The starting design is a minibinder of 86 residues: DLSDSELEAALKKLLKLIKEGDYDGYYAVAMDLLMAFLSSDDDDDDSDDDDDRMLRVVFAAFAAYREAMNGNKERAIEILEEALAQ

Its target is an NAD-binding protein from Streptomyces, possibly a single domain of it: MRPCSARWAGPRSGWGPAGDGTKTKLVLNSWLVNLVEATAETLPFAGHLGLDPASIVELLRSTPLGGPHAVHKATTMLAGNFTPAFALKHALKDAELAVQAAHSSGTRLALTEALLPRWRQTALLHAGNDLSAVYITA

Predicted structure:
């Protein structure tokens, strides 16, 4: 079985059939919003159980559970830094589109669907902030 | 949305950074490309071609980064040069 990079370096210069980039973006954005929501709600959950959320971030940093992007977002959430790398209004639009695309294709994105109401509420005041601003209402 | 010339300039910047061994600077540029791809607007007729192009560049940027982090700097450079040739 060939590695992923070798398969994608085949005779064609593209990443598979035309239009796959747009579909890939929707899929990755669904992954990203779920990752950010999981991060955003886990930190106050730790606090409610009497743990230090910063200690949880260090466990995510030092183990395979977190990954570099989750750790980065958790760090900026605890610091209260919501300077946009990916504005919440755009992430929310793409999450809505991903849910719609899933329904049209005969499946559903249960986690992405579940996060939408609170993300919509957060966007009322924080649409121009980084998507990690969903931490504010978590 | 990044134009072809902006994507080419980004790949050249990534090449410079990897040759200099500035892997933190490299990662920052690669993340900016990824965020530009994920946040790009799909409202026009050319958006599929633009997304295909950006995905190819983003994939190359991170594939090269992974090779460099594994000690395979020459392979990382090849990946970026192949992307520039397209």
């Amino acid at each position: 079985m060939r590695p992923c990079s070798a398969r994608w370096a085949g005779p064609r210069s593209g990443w598979g059939p035309a239009g796959d980039g747009t579909k890939t973006k929707l899929v990755l954005n669904s992954w990203l919003v779920n990752l950010v929501e999981a991060t955003a709600e886990t930190l106050p959950f730790a606090g409610h159980l009497g743990l230090d959320p910063a200690s949880i971030v260090e466990l995510l940093r030092s183990t395979p559970l977190g990954g570099p992007h989750a750790v980065h977002k958790a760090t900026t959430m605890l610091a209260g830094n919501f300077t946009p790398a990916f504005a919440l209004k755009h992430a929310l639009k793409d999450a809505e589109l991903a849910v719609q695309a899933a329904h049209s294709s005969g499946t559903r994105l249960a986690l992405t669907e579940a996060l939408l109401p609170r993300w919509r509420q957060t966007a009322l005041l924080h649409a121009g902030n980084d998507l990690s601003a969903v931490y504010i209402t978590a | 949305d990044l134009s072809d010339s902006e994507l080419e300039a980004a790949l050249k910047k990534l090449l410079k950074l990897i040759k200099e061994g500035d892997y933190d600077g490299y990662y920052a540029v690669a993340m900016d490309l990824l965020m530009a791809f994920l946040s790009s607007d799909d409202d026009d007729d050319d958006s599929d071609d633009d997304d295909d192009r950006m995905l190819r560049v983003v994939f190359a940027a991170f594939a090269a980064y992974r090779e460099a982090m594994n000690g395979n700097k020459e392979r990382a450079i090849e990946i970026l040069e192949e992307a520039l040739a397209q």

The binder rests on the target through its second and third helices and the acidic loop between them. Phe37 and Leu38, in helix 2, lie against target Lys25, Leu28, Asn29 and Phe86. Loop aspartates pair with target Lys25 and Lys93, while helix 3 runs past target Trp15 and the stretch from Gly19 to Thr24.

All structures and binding effects described here are predicted by computation; none was measured in a laboratory. Each mutant is built on the baseline, the best design so far.

## Mutant 1

Binder Leu38 packs against target Leu28, Asn29 and Phe86, and binder Phe59, in helix 3, against target Trp15. Is predicted binding gained or reduced with L38A/F59W?

Result: Reduced. Ala38 keeps a backbone hydrogen bond to target Asn29 but packs only against Phe86, while Trp59 meets target Trp8 and Gly10 instead of Trp15. Either change in packing could be responsible. The starting design remains the baseline.

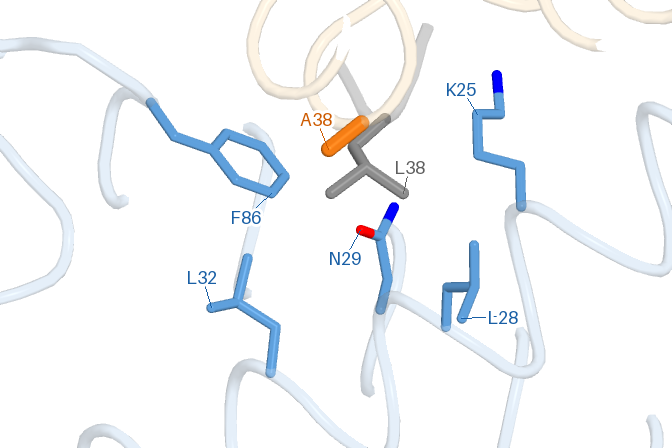
L38A beside target Leu28, Asn29 and Phe86, with the old side chain gray, the new one orange and target residues blue. The close-ups each come from a single predicted structure, whose polar contacts are dashed; the description keeps to bonds found in a majority of the models.

## Mutant 2

Binder Asp43, in the loop, has no lasting contact, while Leu55, in helix 3, touches target Trp15, Gly21 and Thr24. What would you expect D43N/L55K to do to binding, if anything?

Result: Probably nothing. Lys55 forms a salt bridge with target Asp20 and a hydrogen bond to Thr24, but the pose shifts and binder Phe59 leaves target Trp15. Gains and losses may cancel, and neither substitution is kept.

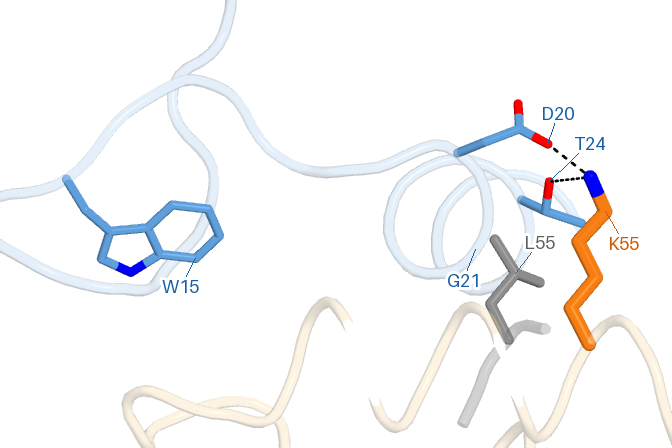
L55K with target Trp15, Asp20, Gly21 and Thr24.

## Mutant 3

Binder Asp42, in the loop, pairs with target Lys25, and binder Leu55 touches target Trp15, Gly21 and Thr24. Does D42E/L55F leave predicted binding better or worse than the baseline?

Result: Worse. Glu42 keeps the salt bridge but comes close to target Asp94, which may repel it. Binder Phe55 also lacks the contact with target Gly21.

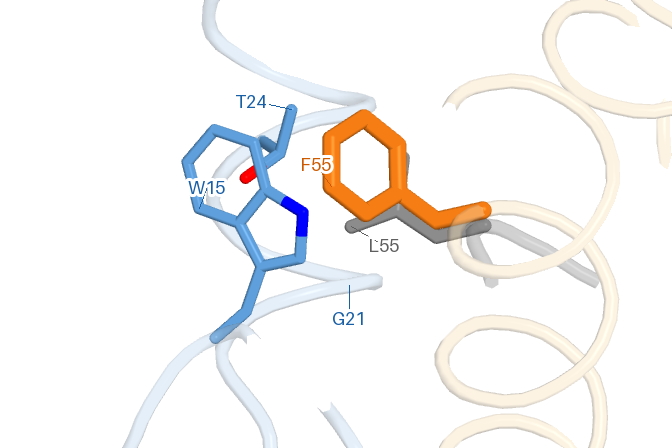
L55F with target Trp15, Gly21 and Thr24.

## Mutant 4

Binder Asp42 pairs with target Lys25, while binder Arg56, in helix 3, only grazes target Ser13. Is modelled binding gained or reduced with D42T/R56Y?

Result: Gained, and this mutant becomes the baseline. Thr42 hydrogen-bonds to target Lys25 and Asp94 and packs against Leu97; a neutral hydroxyl plausibly suits this mixed-charge site better than an acid. Binder Tyr56 lies against target Trp8, Arg12 and Ser13, and a shifted pose brings helix 1 to target Arg7 and Trp8. Either substitution could account for the gain.

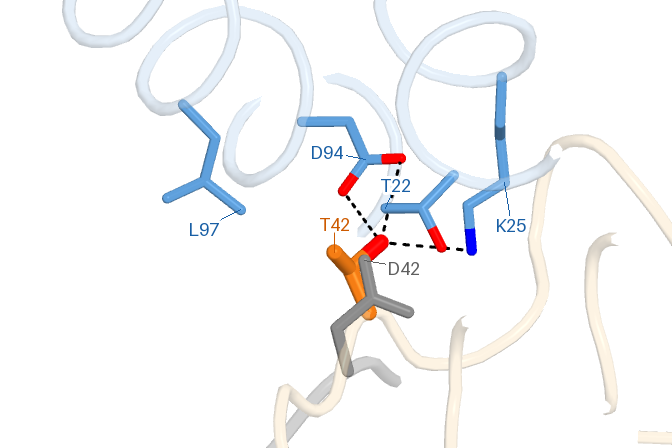
D42T with target Lys25, Asp94 and Leu97.

## Mutant 5

Binder Leu38 sits among target Leu28, Asn29 and Phe86, and binder Thr42 hydrogen-bonds to target Lys25 and Asp94. How would you expect L38Y/T42I to affect binding?

Result: Probably weaken it greatly. Tyr38 reaches target Leu32 but loses Phe86. Ile42 packs in threonine's place without its hydrogen bonds, so both changes may be costly.

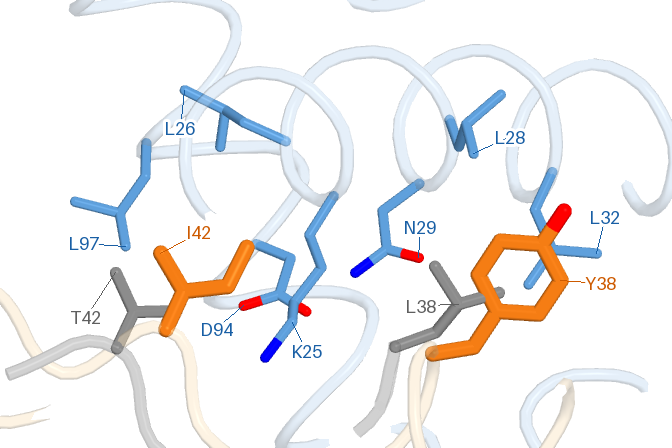
L38Y/T42I with target Lys25, Leu28, Leu32, Asp94 and Leu97.

## Mutant 6

Binder Phe37 rests on target Lys25, and binder Arg53, in helix 3, on target Trp8. Is F37Y/R53W predicted to bind better or worse than the baseline?

Result: Neither; it looks about equal, and the baseline stands. Tyr37 adds hydrogen bonds to the backbone of target Gly21 and Lys25, and Trp53 touches target Met1. Helix 1 loses contacts with target Arg7 and Trp8, perhaps offsetting these additions.

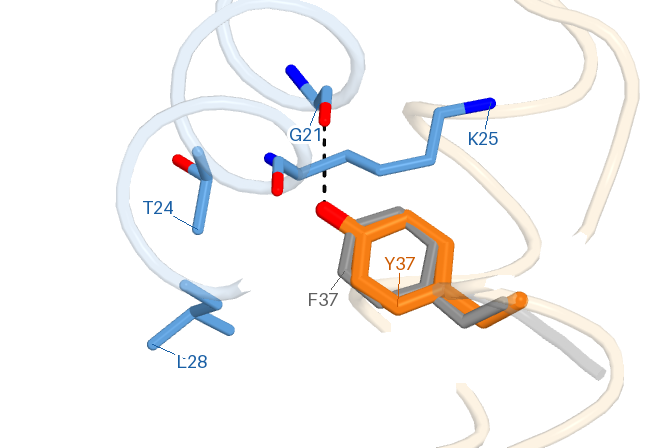
F37Y with target Gly21, Thr24, Lys25 and Leu28.

## Mutant 7

Binder Glu8, in helix 1, forms a salt bridge with target Arg7, and binder Leu38 contacts target Leu28, Asn29 and Phe86. Is computed binding gained or reduced with E8D/L38F?

Result: Greatly reduced. The shorter Asp8 loses the bridge. Phe38 retains leucine's partners and adds target Leu32, but the binder shifts and helix 1 loses its packing with target Trp8. The ring may be too bulky for the earlier pose.

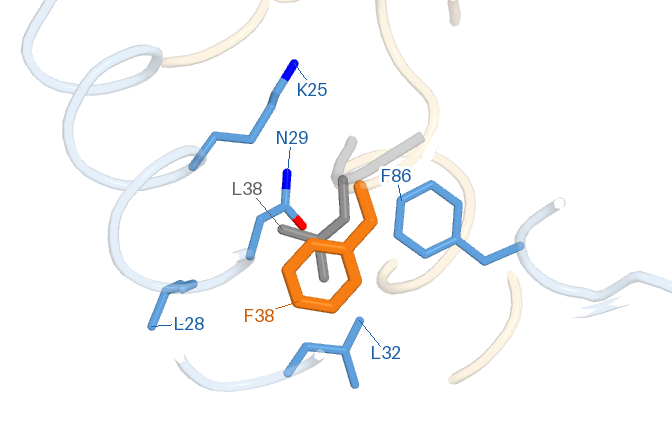
L38F with target Leu28, Asn29, Leu32 and Phe86.

## Mutant 8

In the binder's loop, Ser40 hydrogen-bonds to target Lys25 through both backbone and side chain, while Asp48 touches target Gly19 and hydrogen-bonds to Thr22. What effect on binding would you expect from S40E/D48I?

Result: Probably a large weakening. Glu40 keeps only the backbone bond, Ile48 merely brushes the target, and binder Thr42 loses its hydrogen bond to target Lys25. The loop seems to depend on short polar side chains.

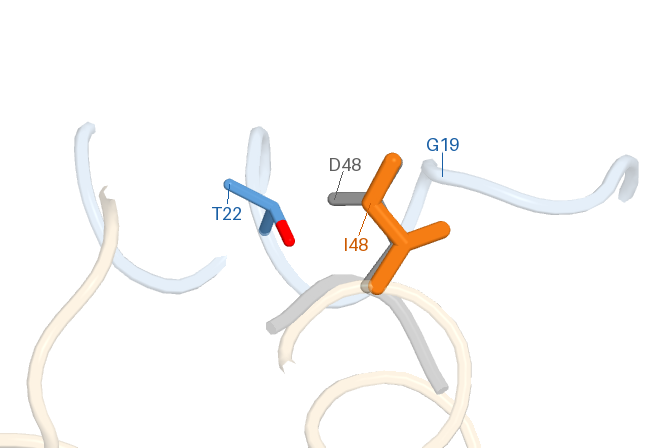
D48I with target Gly19 and Thr22.

## Mutant 9

Binder Asp50, in helix 3, has no stable partner on the target, and the binder's last residue, Gln86, lies against target Trp8. Does D50N/Q86S leave modelled binding better or worse?

Result: Neither; it is about the same, and the pair is not kept. Asn50 stays out of contact and Ser86 only skims target Arg7 and Trp8, suggesting that these side chains contribute little.

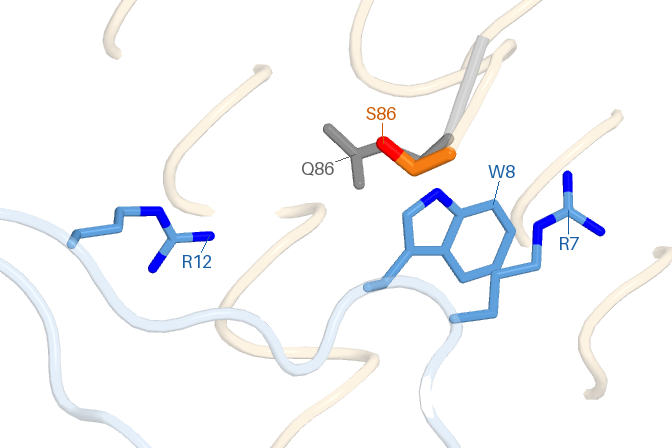
Q86S with target Arg7, Trp8 and Arg12.

## Mutant 10

Binder Glu8 pairs with target Arg7, and binder Val57, in helix 3, touches target Trp8. Is predicted binding gained or reduced with E8K/V57G?

Result: Reduced. Neither new residue holds a contact, and helix 1 leaves target Trp8 as the pose moves. Charge reversal removes the salt bridge, and glycine may loosen helix 3 as well as removing a packing surface.

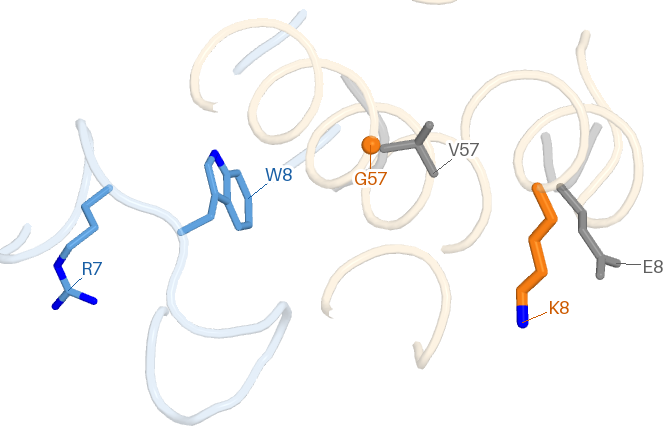
E8K/V57G with target Arg7 and Trp8.

## Mutant 11

Binder Leu38 nestles against target Leu28, Asn29 and Phe86, while binder Ser47, in the loop, hardly reaches target Thr22. What would you expect L38S/S47Q to do to binding?

Result: Probably weaken it sharply. Ser38 keeps only its backbone bond to target Asn29, and Gln47 makes just glancing contacts. The loss of leucine's hydrophobic packing is the likelier cause.

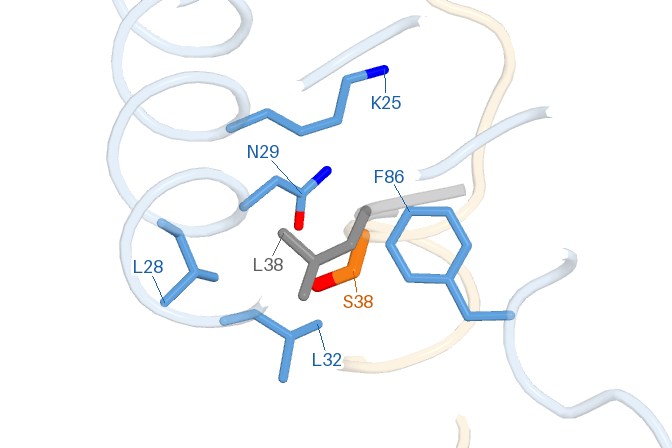
L38S with target Leu28, Asn29 and Phe86.

## Mutant 12

Binder Asp52, in helix 3, touches target Ala18 and hydrogen-bonds to the backbone of Gly19 and Gly21. The backbone of binder Ala83, in helix 4, bonds to target Trp8. Is D52T/A83Y computed to bind better or worse than the baseline?

Result: Neither, so the baseline stays. Thr52 keeps only the bond to target Gly21. However, Tyr83 adds contacts with target Trp8 and Ala9, and binder Asp48 gains hydrogen bonds to target Gly21 and Thr22, which may compensate.

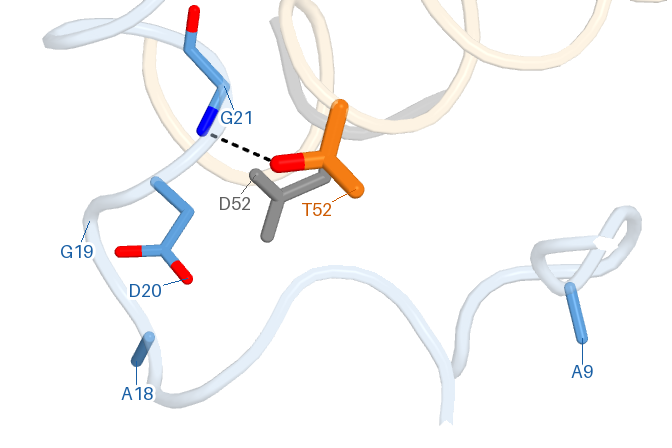
D52T with target Ala18, Gly19, Asp20 and Gly21.

## Mutant 13

Binder Leu7, in helix 1, touches target Trp8, and binder Leu38 meets target Leu28, Asn29 and Phe86. Is modelled binding gained or reduced with L7F/L38R?

Result: Greatly reduced. The pose shifts and Phe7 finds no lasting partner. Arg38 hydrogen-bonds to target Asn29 and reaches Leu32 but gives up Leu28 and Phe86, a nonpolar pair that probably suits a charge poorly.

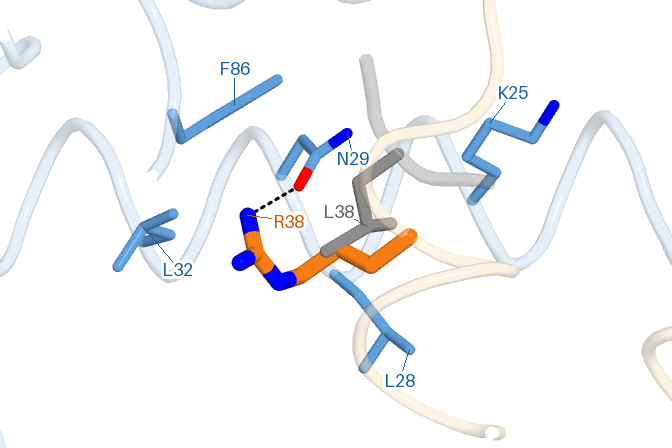
L38R with target Leu28, Asn29, Leu32 and Phe86.

## Mutant 14

Binder Leu11, in helix 1, leans on target Trp8, and binder Leu38 on target Leu28, Asn29 and Phe86. How would you expect L11Y/L38M to change binding, if at all?

Result: Probably weaken it. Met38 trades target Phe86 for Leu32, and helix 1, including Tyr11, loses contacts in a shifted pose. Methionine is hydrophobic but may not reproduce the fit of branched leucine.

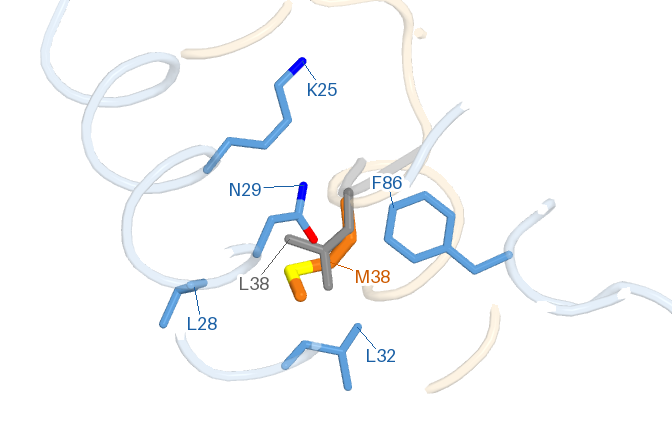
L38M with target Leu28, Asn29, Leu32 and Phe86.

## Mutant 15

Binder Leu38 contacts target Leu28, Asn29 and Phe86, and binder Ser40 hydrogen-bonds to target Lys25. Does L38E/S40E leave predicted binding better or worse?

Result: Far worse. The binder cannot be placed reliably, so there are no contacts to interpret. Putting an acid against a largely nonpolar patch is one plausible cause.

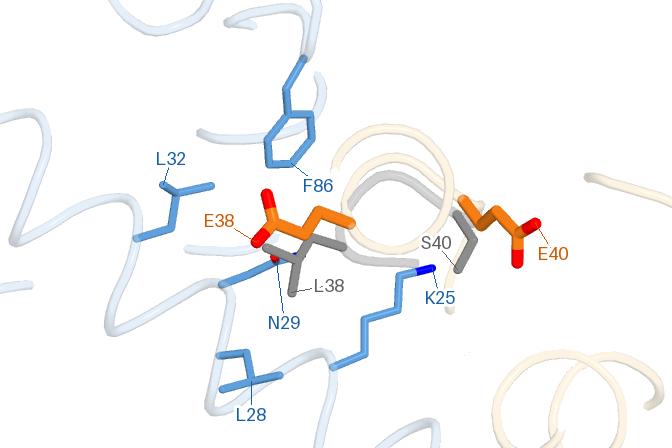
L38E/S40E with target Lys25, Leu28, Asn29 and Phe86.

## Mutant 16

Binder Asp52 bonds to the backbone of target Gly19 and Gly21, and binder Leu55 packs against target Trp15 and Thr24. Is computed binding gained or reduced with D52N/L55E?

Result: Reduced. Asn52 retains only the bond to target Gly21, while Glu55 hydrogen-bonds to target Thr24 but leaves Trp15. The pose shifts and helix 1 loses contacts. An acid at binder position 55 may also be unwelcome near target Asp20.

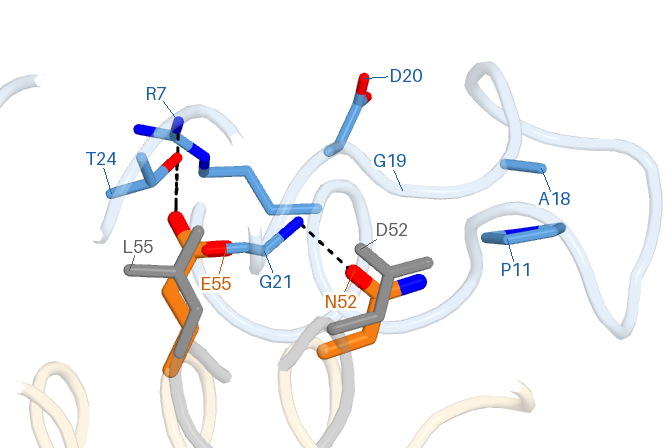
D52N/L55E with target Gly19, Asp20, Gly21 and Thr24.

## Mutant 17

Binder Leu55 and Phe59 both lie against target Trp15, and Leu55 also touches target Thr24. What would you expect L55Y/F59K to do to binding?

Result: Probably strengthen it, and this mutant becomes the baseline. Tyr55 covers target Asp20, Gly21 and Thr24, while Lys59 scarcely meets target Trp15. The pose shifts, costing helix 1 contacts, but binder Phe37, Leu38 and Asp41 gain packing with target Gly21, Lys25 and His90, respectively. Closer seating there may explain the gain, though neither substitution is tested alone.

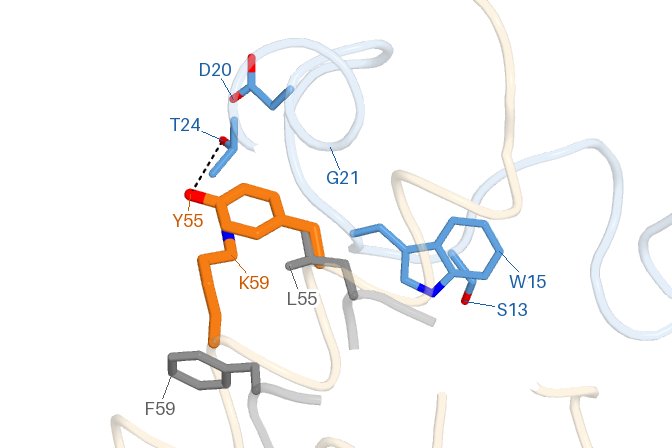
L55Y/F59K with target Trp15, Asp20, Gly21 and Thr24.

## Mutant 18

Binder Thr42 hydrogen-bonds to target Lys25 and Asp94 and touches Leu97, while binder Gln86 grazes target Ser13, Gly14 and Trp15. Is T42P/Q86N predicted to bind better or worse than the baseline?

Result: Worse. Pro42 packs against target Lys93 without threonine's hydrogen bonds, and binder Asp41 loses its salt bridge to that lysine. Asn86 remains peripheral, so the loop change is the likelier cause.

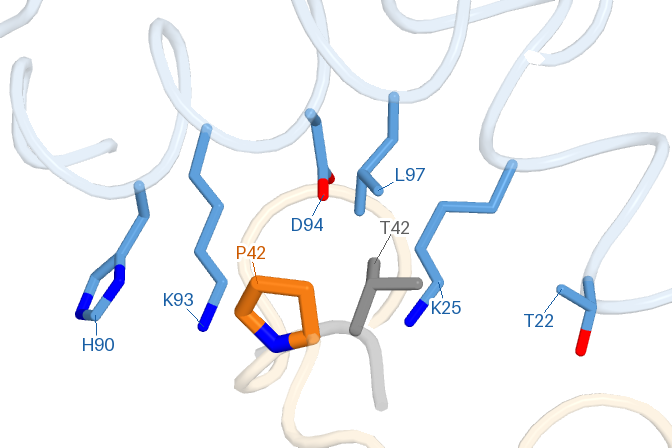
T42P with target Lys25, Lys93, Asp94 and Leu97.

## The final design and its interface

The best design carries D42T/L55Y/R56Y/F59K: DLSDSELEAALKKLLKLIKEGDYDGYYAVAMDLLMAFLSSDTDDDDSDDDDDRMYYVVKAAFAAYREAMNGNKERAIEILEEALAQ

It is predicted to bind far better than the starting design, and its interface is modelled with confidence.

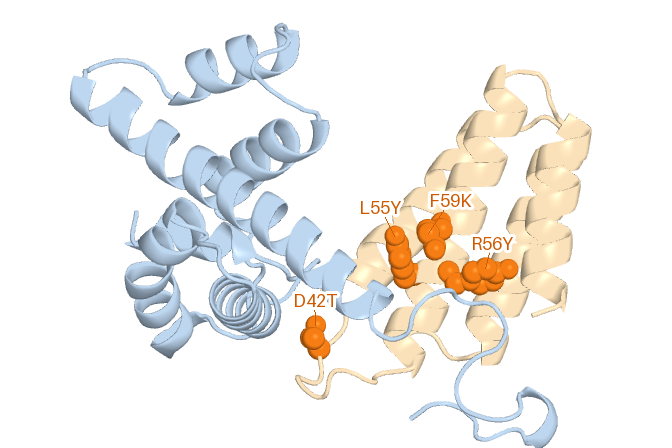
The whole final complex, with the target pale blue, the binder pale orange and the side chains of D42T/L55Y/R56Y/F59K as orange spheres.

The predictions favor a binder anchored by Leu38 against target Lys25, Leu28 and Asn29, with an aromatic ring beside it at position 37. Every mutant that replaces this leucine has weaker predicted binding, although each also carries a second substitution.

In the binder's loop, they favor short polar side chains: Ser40 for target Lys25, Asp41 for target Lys93, and Thr42 between target Lys25 and Asp94. In helix 3, Asp51 pairs with target Lys25, and Asp52 bonds to the target backbone from Gly19 to Gly21, though threonine is tolerated there alongside A83Y. The favored combination further along is Tyr55 over target Asp20, Gly21 and Thr24, Tyr56 against target Trp15, and lysine at position 59. Helix 1 contacts with target Arg7 and Trp8 appear dispensable in this pose.

The predictions argue against smaller, bulkier or charged residues at binder position 38, against glutamate at 40, 42 or 55, and against nonpolar replacements that strip the loop of its hydrogen bonds.